# Tuning an antibody Fv against a CdiI immunity protein

The target is a CdiI immunity protein domain-containing protein from Bacillaceae.

Target sequence: MNDRDYIYEKLSDFLGGTFHQAMETQEKALHEFIEEAHKICIENTINYITAFLNSNLSTEKKEEFIEYYTDIYFPALKLAPLEWLEQTGETLKQALKNT

The site is largely helical and rich in acidic side chains. One helical stretch presents R4, D5, Y8, E9 and D13, a loop carries H20 to E24, and a later helical stretch offers K61, E64 and an aromatic patch of F65, Y68 and Y69.

Starting Fv: VH: EVQLVQSGAEVKKPGASVKVSCKASGYTLSSYPMHWVRQAPGQGLEWIGGIFAKFELTFYRRKFQGRVTMTADTSTSTVYMELSSLRSEDTAVYYCAREVKKLRYTLDYWGQGTLVTVSS VL: DVQVTQSPSSLSASVGDRVTITCRSSQSLQLNNGYNGLSWYLHKPGKAPQLLIYEASNLASGVPDRFSGSGSGTDFTLTISSLQPEDFATYYCQQPLTPPSTFGQGTKVEIK

Predicted structure:
């Protein structure tokens, strides 16, 4: 497995496991992840998000990836999928600062 | 209408490679991950890995890492799994299977299976 | 790796019987909001496996309603309310949540 495929696999695990079709809201789902995950898991997730955002995929494909692996209706959030993922990464960084 | 049709049975010697094909019809191949699962004689089902052609993404079970390669040809709607350095333990029926959209690793449509026999 | 273990490994039953198969996971398969990621498959020799149940309790398309799934966390059950001749097969549970995805060892349902 090359480093890119590892990053995409790990990010898909985070997205699909947290923002699944049975979640209430994406904010509550993220909050529950932060409360339940080990600090190292949060750190790793931030790294996977950062590497994905900097990857060579086109903007269109990055957004399709995020839409495939989440059950989020982005028009209701008034955010593009990529903007949402950037904000999610920042939320995780802030959570680490508070521990 | 979704169908997955696999290539025919193979007989191989230890140390050889095998390449199994899986032709998809009734949907757009690149829009769904395709997984591979095998069953050795008298054993249960074992997940091998998968490919998400739209993103050029492959993901392999660690025990197969370095011996398995999955590729896709979207122009022919076909995925391939190649397993190298074959051993007698690799004798199995190999299945391709399509992932249910947004339900990771849940597999709704399966190919008919390809028997690969490894014997000296 | 997350292990899933089925019980029994085999059973003999007659047409019309109620059949119950259990699957136990080494780790919880419960996600946020009580959602459970567990699938059940039917497999007959020489045929492709068939998805029966996804997300612990949802019937896959085209599956007869004599099949049902239940359970949560680490303990799950597949029930066939009235066994039919076409139901003699091997049944597998699968955890689809954590790579590598893993299957139970199988439960063979045979005609008595």
């Amino acid at each position: 497995m090359n480093d890119r495929d590892y990053i995409y696999e790990k990010l898909s695990d985070f997205l699909g496991g947290t923002f699944h079709q049975a979640m209430e809201t994406q904010e509550k789902a993220l909050h529950e992840f932060i409360e339940e995950a080990h600090k190292i898991c949060i750190e790793n997730t931030i790294n996977y998000i950062t590497a994905f955002l900097n990857s060579n995929l086109s903007t269109e494909k990055k957004e399709e990836f995020i839409e495939y692996y989440t059950d989020i209706y982005f028009p209701a959030l008034k955010l593009a999928p990529l903007e949402w993922l950037e904000q999610t990464g920042e939320t995780l960084k802030q959570a680490l600062k508070n521990t | 209408e979704v169908q997955l049709v696999q290539s025919g049975a193979e007989v191989k010697k230890p140390g050889a490679s095998v390449k199994v094909s899986c032709k998809a019809s009734g949907y757009t191949l690149s829009s769904y991950p395709m997984h591979w699962v095998r069953q050795a004689p008298g054993q249960g089902l074992e997940w091998i890995g998968g490919i998400f052609a739209k993103f050029e993404l492959t993901f392999y079970r660690r025990k197969f890492q370095g011996r398995v390669t999955m590729t896709a040809d979207t122009s022919t709607s076909t995925v391939y799994m190649e397993l190298s350095s074959l051993r007698s333990e690799d004798t199995a029926v190999y299945y391709c299977a399509r992932e249910v959209k947004k339900l990771r690793y849940t597999l709704d449509y399966w190919g008919q299976g390809t028997l690969v026999t490894v014997s000296s | 790796d997350v292990q899933v273990t089925q019980s029994p490994s085999s059973l003999s039953a007659s047409v019309g019987d109620r059949v119950t198969i259990t699957c136990r996971s080494s780790q919880s398969l419960q996600l946020n909001n009580g959602y459970n990621g567990l699938s059940w498959y039917l497999h007959k020799p020489g045929k492709a496996p068939q998805l029966l149940i996804y997300e612990a309790s949802n019937l896959a398309s085209g599956v007869p309603d004599r099949f049902s799934g239940s359970g949560s966390g680490t303990d799950f059950t597949l029930t066939i309310s009235s066994l039919q001749p076409e139901d003699f097969a091997t049944y597998y549970c699968q955890q689809p949540l954590t790579p590598p995805s893993t299957f139970g060892q199988g439960t063979k349902v045979e005609i008595k």

Binder residues carry the prefix H: or L: for the heavy or light chain, target residues have no prefix, and numbering is sequential along each chain. All structures and changes in binding come from computation, not experiment. Each variant is compared with its parent, the best design up to that point.

## H:E56Q/H:K102L/H:R104K

In CDR-H2, H:E56 hydrogen-bonds to R4 through its backbone. In CDR-H3, H:K102 forms a salt bridge with D71 and bonds to the backbone of E67 and T70, while H:R104 pairs with D13 and lies against Y69.

The mutations are predicted to weaken binding severely. No reliable pose emerges, but losing positive charge beside an acidic surface is a plausible contributor.

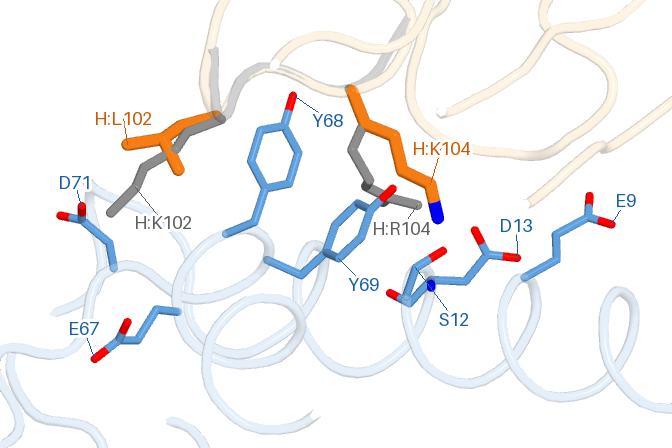
H:R104K and H:K102L laid onto the parent's pose, with old side chains gray, new ones orange and target residues, including D13, Y69 and D71, blue. Dashes in these pictures mark polar contacts in a single prediction; the text follows the consensus of the predictions, so the two can differ.

## H:P33N/H:K101I

H:P33, in CDR-H1, rests against Y68, which H:K101 of CDR-H3 only grazes. This variant is far less likely to bind, by the model.

H:I101 remains peripheral, H:N33 merely brushes Y69, and H:F55 loses its backbone bond to R4. A polar amide may be a poor substitute for the compact proline ring against a tyrosine.

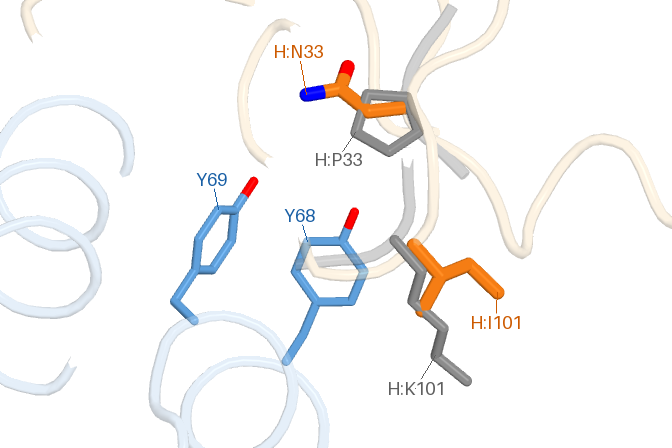
H:P33N and H:K101I beside target residues Y68 and Y69.

## H:F52L/H:T58S/L:N32L

In CDR-H2, H:F52 contacts Y68 and Y69, and H:T58 hydrogen-bonds to D5. L:N32, in CDR-L1, sits against H20.

The variant underperforms badly in silico and cannot be placed with confidence. Loss of aromatic packing is one possible cause, though the three effects cannot be separated.

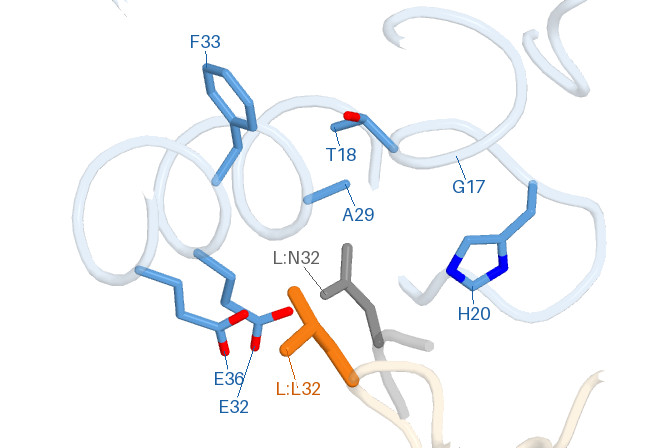
L:N32L with target residues including H20, A29 and E32.

## H:L57K/H:L103S

H:L57 of CDR-H2 nestles against D5 and Y8, whereas H:L103 of CDR-H3 scarcely reaches Q21. Replacing both is predicted to diminish binding sharply.

The resulting pose is uncertain. Lysine might seem suited to the nearby acids, but the surface by Y8 may need a hydrophobic partner.

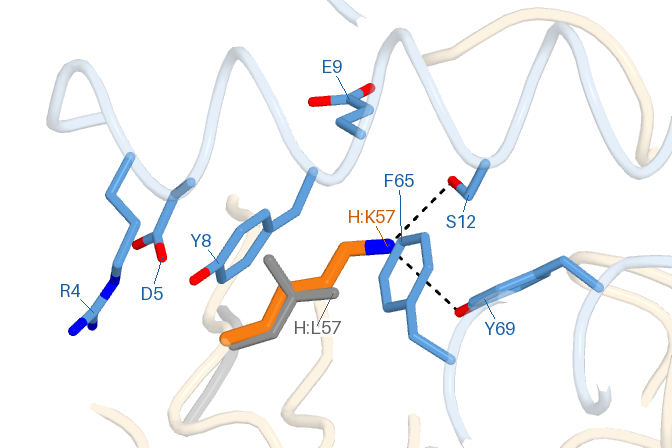
H:L57K with target residues including D5, Y8 and E9.

## H:P33I/H:F52I/H:L103I

H:P33 and H:F52 both meet Y68, H:F52 also meets Y69, and H:L103 lies at the margin near Q21. With isoleucine at all three, binding is much less likely, by the model.

There is no dependable pose to inspect. Since all three positions stay nonpolar, shape probably matters beyond hydrophobicity alone.

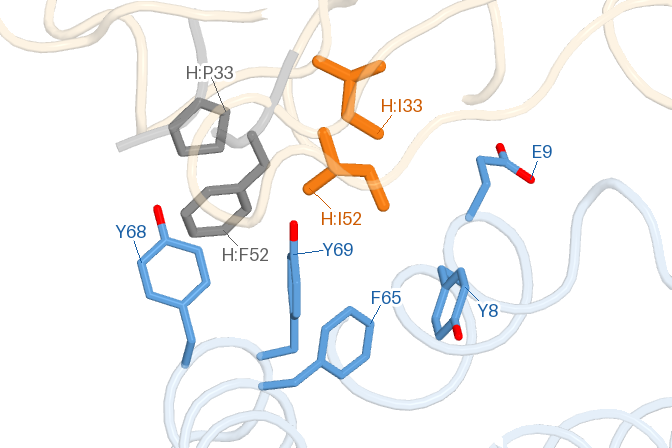
H:F52I and H:P33I with target residues including F65, Y68 and Y69.

## H:E56D/L:P99G

H:E56 holds R4 by a backbone hydrogen bond, and L:P99, in CDR-L3, leans on D13. The pair is predicted to strengthen binding, and this variant becomes the parent.

H:D56 keeps the bond to R4, while L:G99 only skims E9, K10 and D13. Elsewhere, H:Y105 gains a hydrogen bond to E9, H:K54 settles against K61 and L:L31 against G17, although H:F55 loses its bond to R4. Glycine may give neighbouring loops room to settle, but neither mutation is tested alone.

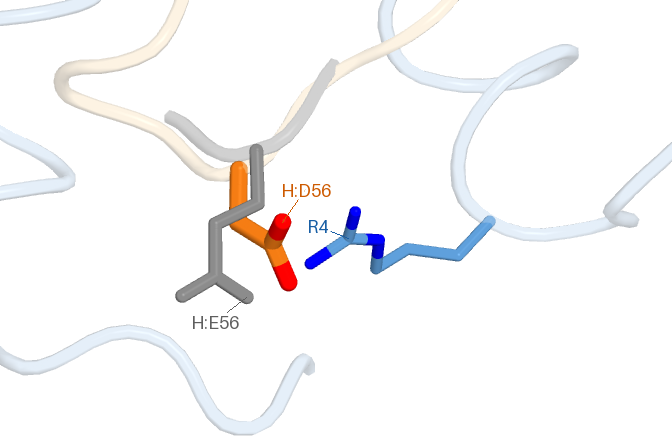
H:E56D beside target residue R4.

## H:V100M/L:T98I

H:V100 of CDR-H3 makes only glancing contact with Y68, and L:T98 of CDR-L3 lies against D13. In silico, the variant greatly underperforms its parent.

H:M100 stays marginal and L:I98 leaves D13. Packing between H:K54 and K61 and between H:K101 and Y68 also disappears. These losses apparently outweigh a regained salt bridge from H:K102 to D71.

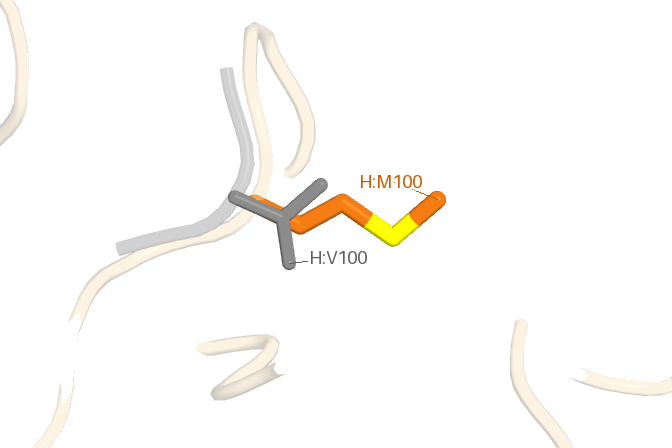
H:V100M, with no target residue close enough to be drawn.

## H:P33F/L:N32H

H:P33 rests on Y68, while L:N32 in this parent contacts E32 and bonds to H20 through its backbone. The mutations are predicted to diminish binding.

L:H32 keeps E32 and bonds to E36 instead of H20. H:F33 hardly reaches Y69, and contacts from H:F52 to Y69, H:F55 to K61 and H:Y105 to E9 are lost, suggesting that the large ring displaces its neighbours.

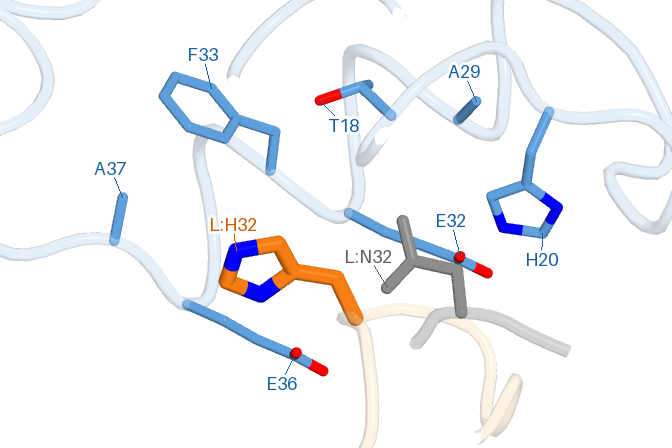
L:N32H with target residues including H20, E32 and E36.

## H:F52L/H:E99R

Both original residues engage Y68: H:F52 by packing that extends to Y69, and H:E99 of CDR-H3 by a hydrogen bond. The model makes this variant far less likely to bind.

Its pose is unresolved. Leucine lacks the flat ring, and arginine cannot accept a hydrogen bond as glutamate does, so both holds on Y68 may fail.

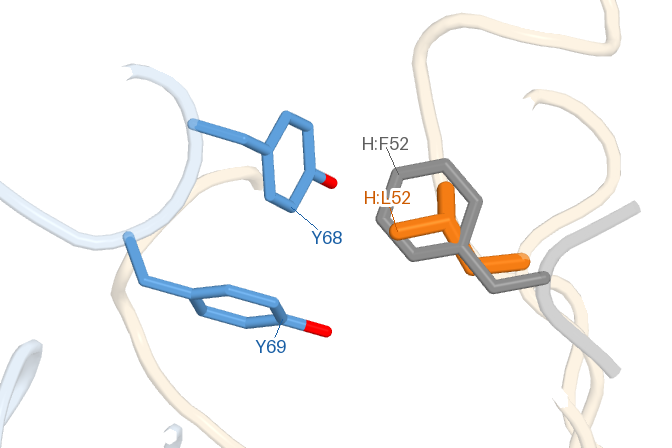
H:F52L beside target residues Y68 and Y69.

## H:V100T/L:N32D

H:V100 sits just within reach of Y68, and L:N32 engages H20 and E32. Mutating them together is predicted to weaken binding greatly.

Neither new residue keeps a stable contact. H:P33 loses its packing with Y68, as do H:K54 and H:F55 with K61, though H:K102 regains D71. Repulsion between L:D32 and the target's E32 may contribute.

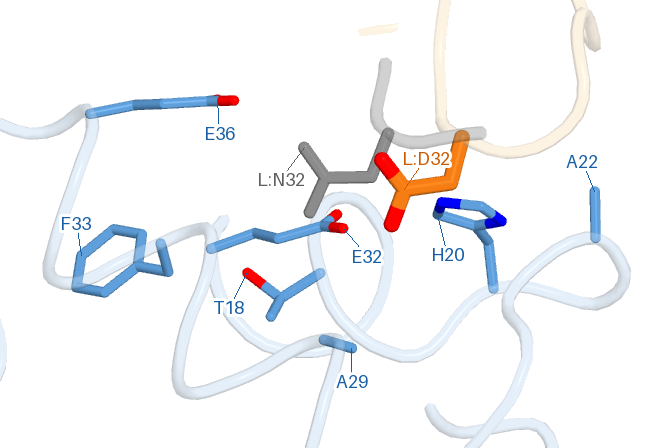
L:N32D with target residues including H20, E32 and E36.

## H:T58K/L:T98I

H:T58 hydrogen-bonds to D5 through both backbone and side chain, and L:T98 touches D13. This variant underperforms in silico.

H:K58 only brushes D5, L:I98 again loses D13, and H:Y105 releases E9, while H:K102 recovers its salt bridge to D71. D5 seems better served by a short, well-placed hydroxyl than by a long cationic side chain.

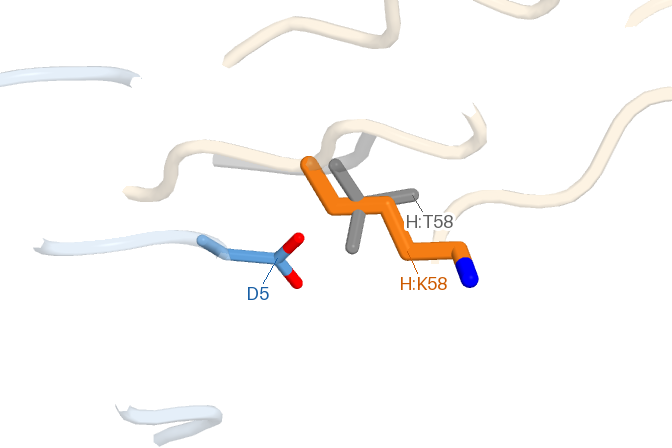
H:T58K beside target residue D5.

## H:K54Y/H:R104H

H:K54 of CDR-H2 lies along K61 and forms a salt bridge with E64. H:R104 pairs with D13, bonds to the S12 backbone and contacts G16 and Y69. Predicted binding is essentially unchanged, and the parent is retained.

H:Y54 touches and hydrogen-bonds to both K61 and E64, while H:H104 bonds to D13 and stays against S12 and Y69. These interactions, with gains elsewhere such as H:L57 meeting F65, may offset the lost salt bridges.

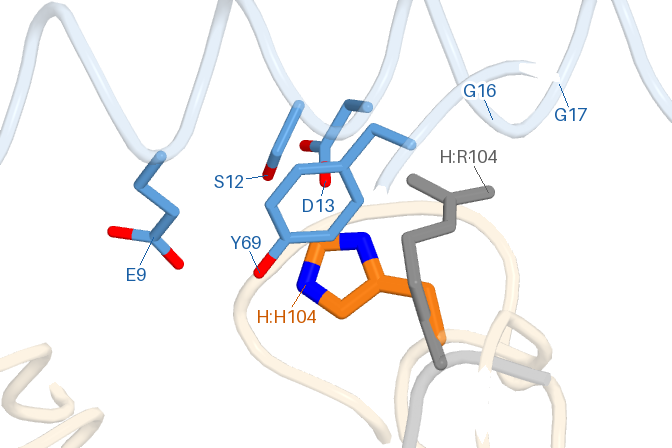
H:R104H with target residues including S12, D13 and Y69.

## L:N32S/L:G37F

Within CDR-L1, L:N32 contacts H20 and E32, whereas L:G37 has no lasting target partner. The mutations are predicted to boost binding, and both are carried forward.

L:S32 hydrogen-bonds to H20 through its side chain, and framework residue H:Q65 gains a bond to the M1 backbone, although H:R104 loses packing with D13 and Y69. A small hydroxyl appears to fit the target loop well. L:F37 makes no persistent contact here, so any contribution from it may be indirect.

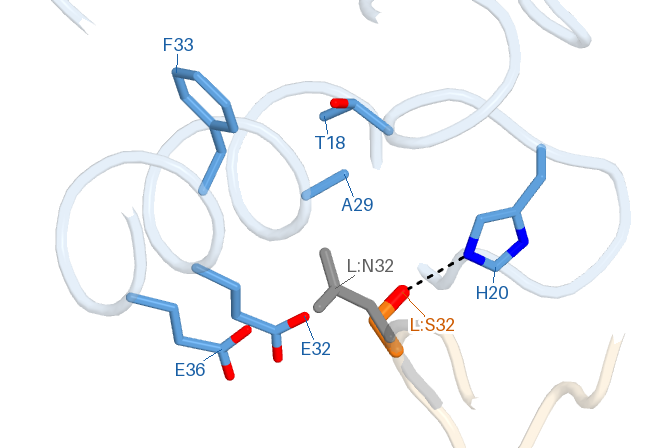
L:N32S with target residues including T18, H20 and A29.

## H:K54R/L:L31G/L:P96T

H:K54 pairs with E64 and bonds to K61 through its backbone. L:L31 of CDR-L1 covers G17 and H20, and L:P96 of CDR-L3 has no regular target contact. The variant outperforms its parent in silico and replaces it.

H:R54 forms salt bridges with both E60 and E64, plausibly outweighing its closeness to the positive K61. L:G31 only grazes G17, and L:T96 remains without a steady partner. H:R104 recovers its packing and H:Y105 bonds to D13, while H:K101 and L:T98 lose their packing with Y68 and D13, respectively. The gain belongs to the three mutations jointly.

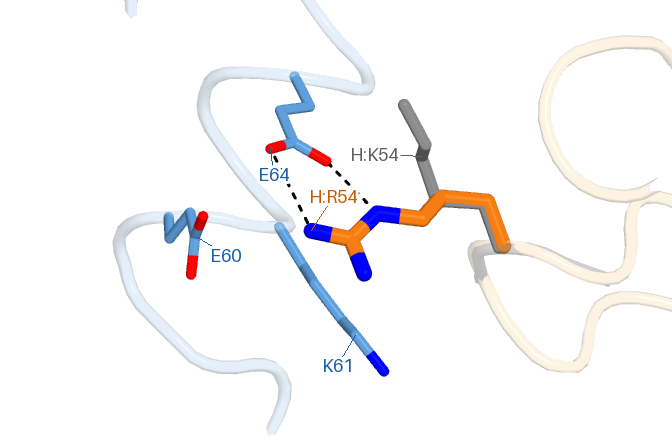
H:K54R beside target residues E60, K61 and E64.

## H:L57F/H:R104K

H:L57 sits against D5 and Y8, and H:R104 spans S12, D13, G16 and Y69. These substitutions make binding less likely, by the model, and are not kept.

H:F57 retains Y8 but trades D5 for E9 and F65. H:K104 keeps the D13 salt bridge but loses G16. The link from H:R54 to E60 and backbone bonds from H:T58 to D5 and L:S32 to G17 also vanish, suggesting that altered shapes shift the wider interface.

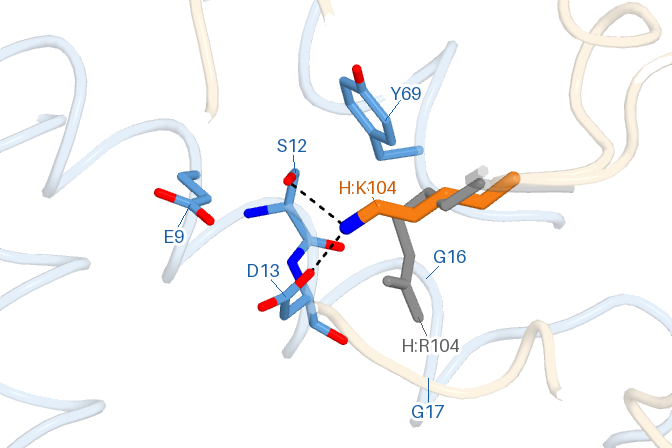
H:R104K with target residues including S12, D13, G16 and Y69.

## H:K54R/H:E56D/L:L31G/L:N32S/L:G37F/L:P96T/L:P99G

The best design carries these seven mutations. By the model it is far more likely to bind than the starting Fv, and its interface is predicted with confidence.

Final Fv: VH: EVQLVQSGAEVKKPGASVKVSCKASGYTLSSYPMHWVRQAPGQGLEWIGGIFARFDLTFYRRKFQGRVTMTADTSTSTVYMELSSLRSEDTAVYYCAREVKKLRYTLDYWGQGTLVTVSS VL: DVQVTQSPSSLSASVGDRVTITCRSSQSLQGSNGYNFLSWYLHKPGKAPQLLIYEASNLASGVPDRFSGSGSGTDFTLTISSLQPEDFATYYCQQTLTGPSTFGQGTKVEIK

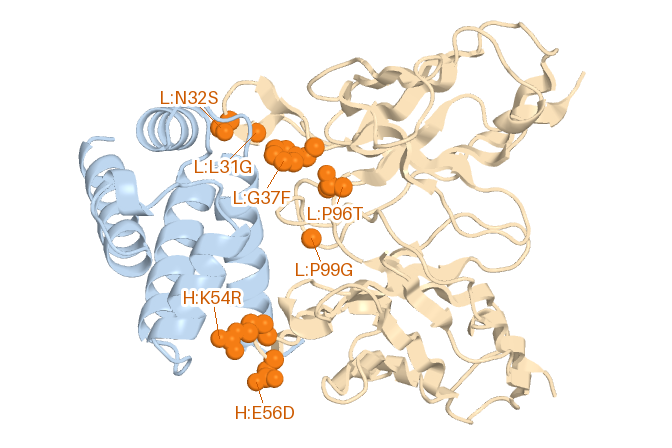
The final complex, with the target pale blue, the binder pale orange and side chains that differ from the start as orange spheres.

The predictions favor a heavy chain that meets the aromatic patch with rings: compact H:P33 on Y68, H:F52 on Y68 and Y69, and H:F55 on F65, with H:E99 hydrogen-bonding to Y68. Beside this core, they favor aliphatic H:L57 against Y8 and the H:T58 hydroxyl at D5. The other acids take long cations and hydrogen-bond donors: H:R54 at E60 and E64, H:R104 at D13, and H:Y105 at E9 and D13. H:Y54 and H:H104 are tolerated together, so positive charge is not the only option.

In the light chain, the predictions favor small residues close to the target. In the final complex, L:S32 bonds to G17, T18 and H20, and the L:G99 backbone bonds to K10 and D13. L:F37 now covers G17 and H20, the surface formerly met by L:L31.

Because every variant combines mutations, warnings about single positions remain inferences. With that limit, the predictions favor leaving H:P33, H:F52, H:L57 and H:T58 intact, avoiding isoleucine in place of L:T98, keeping bulky or acidic side chains out of light-chain position 32, and not adding positive charge merely because the target is acidic.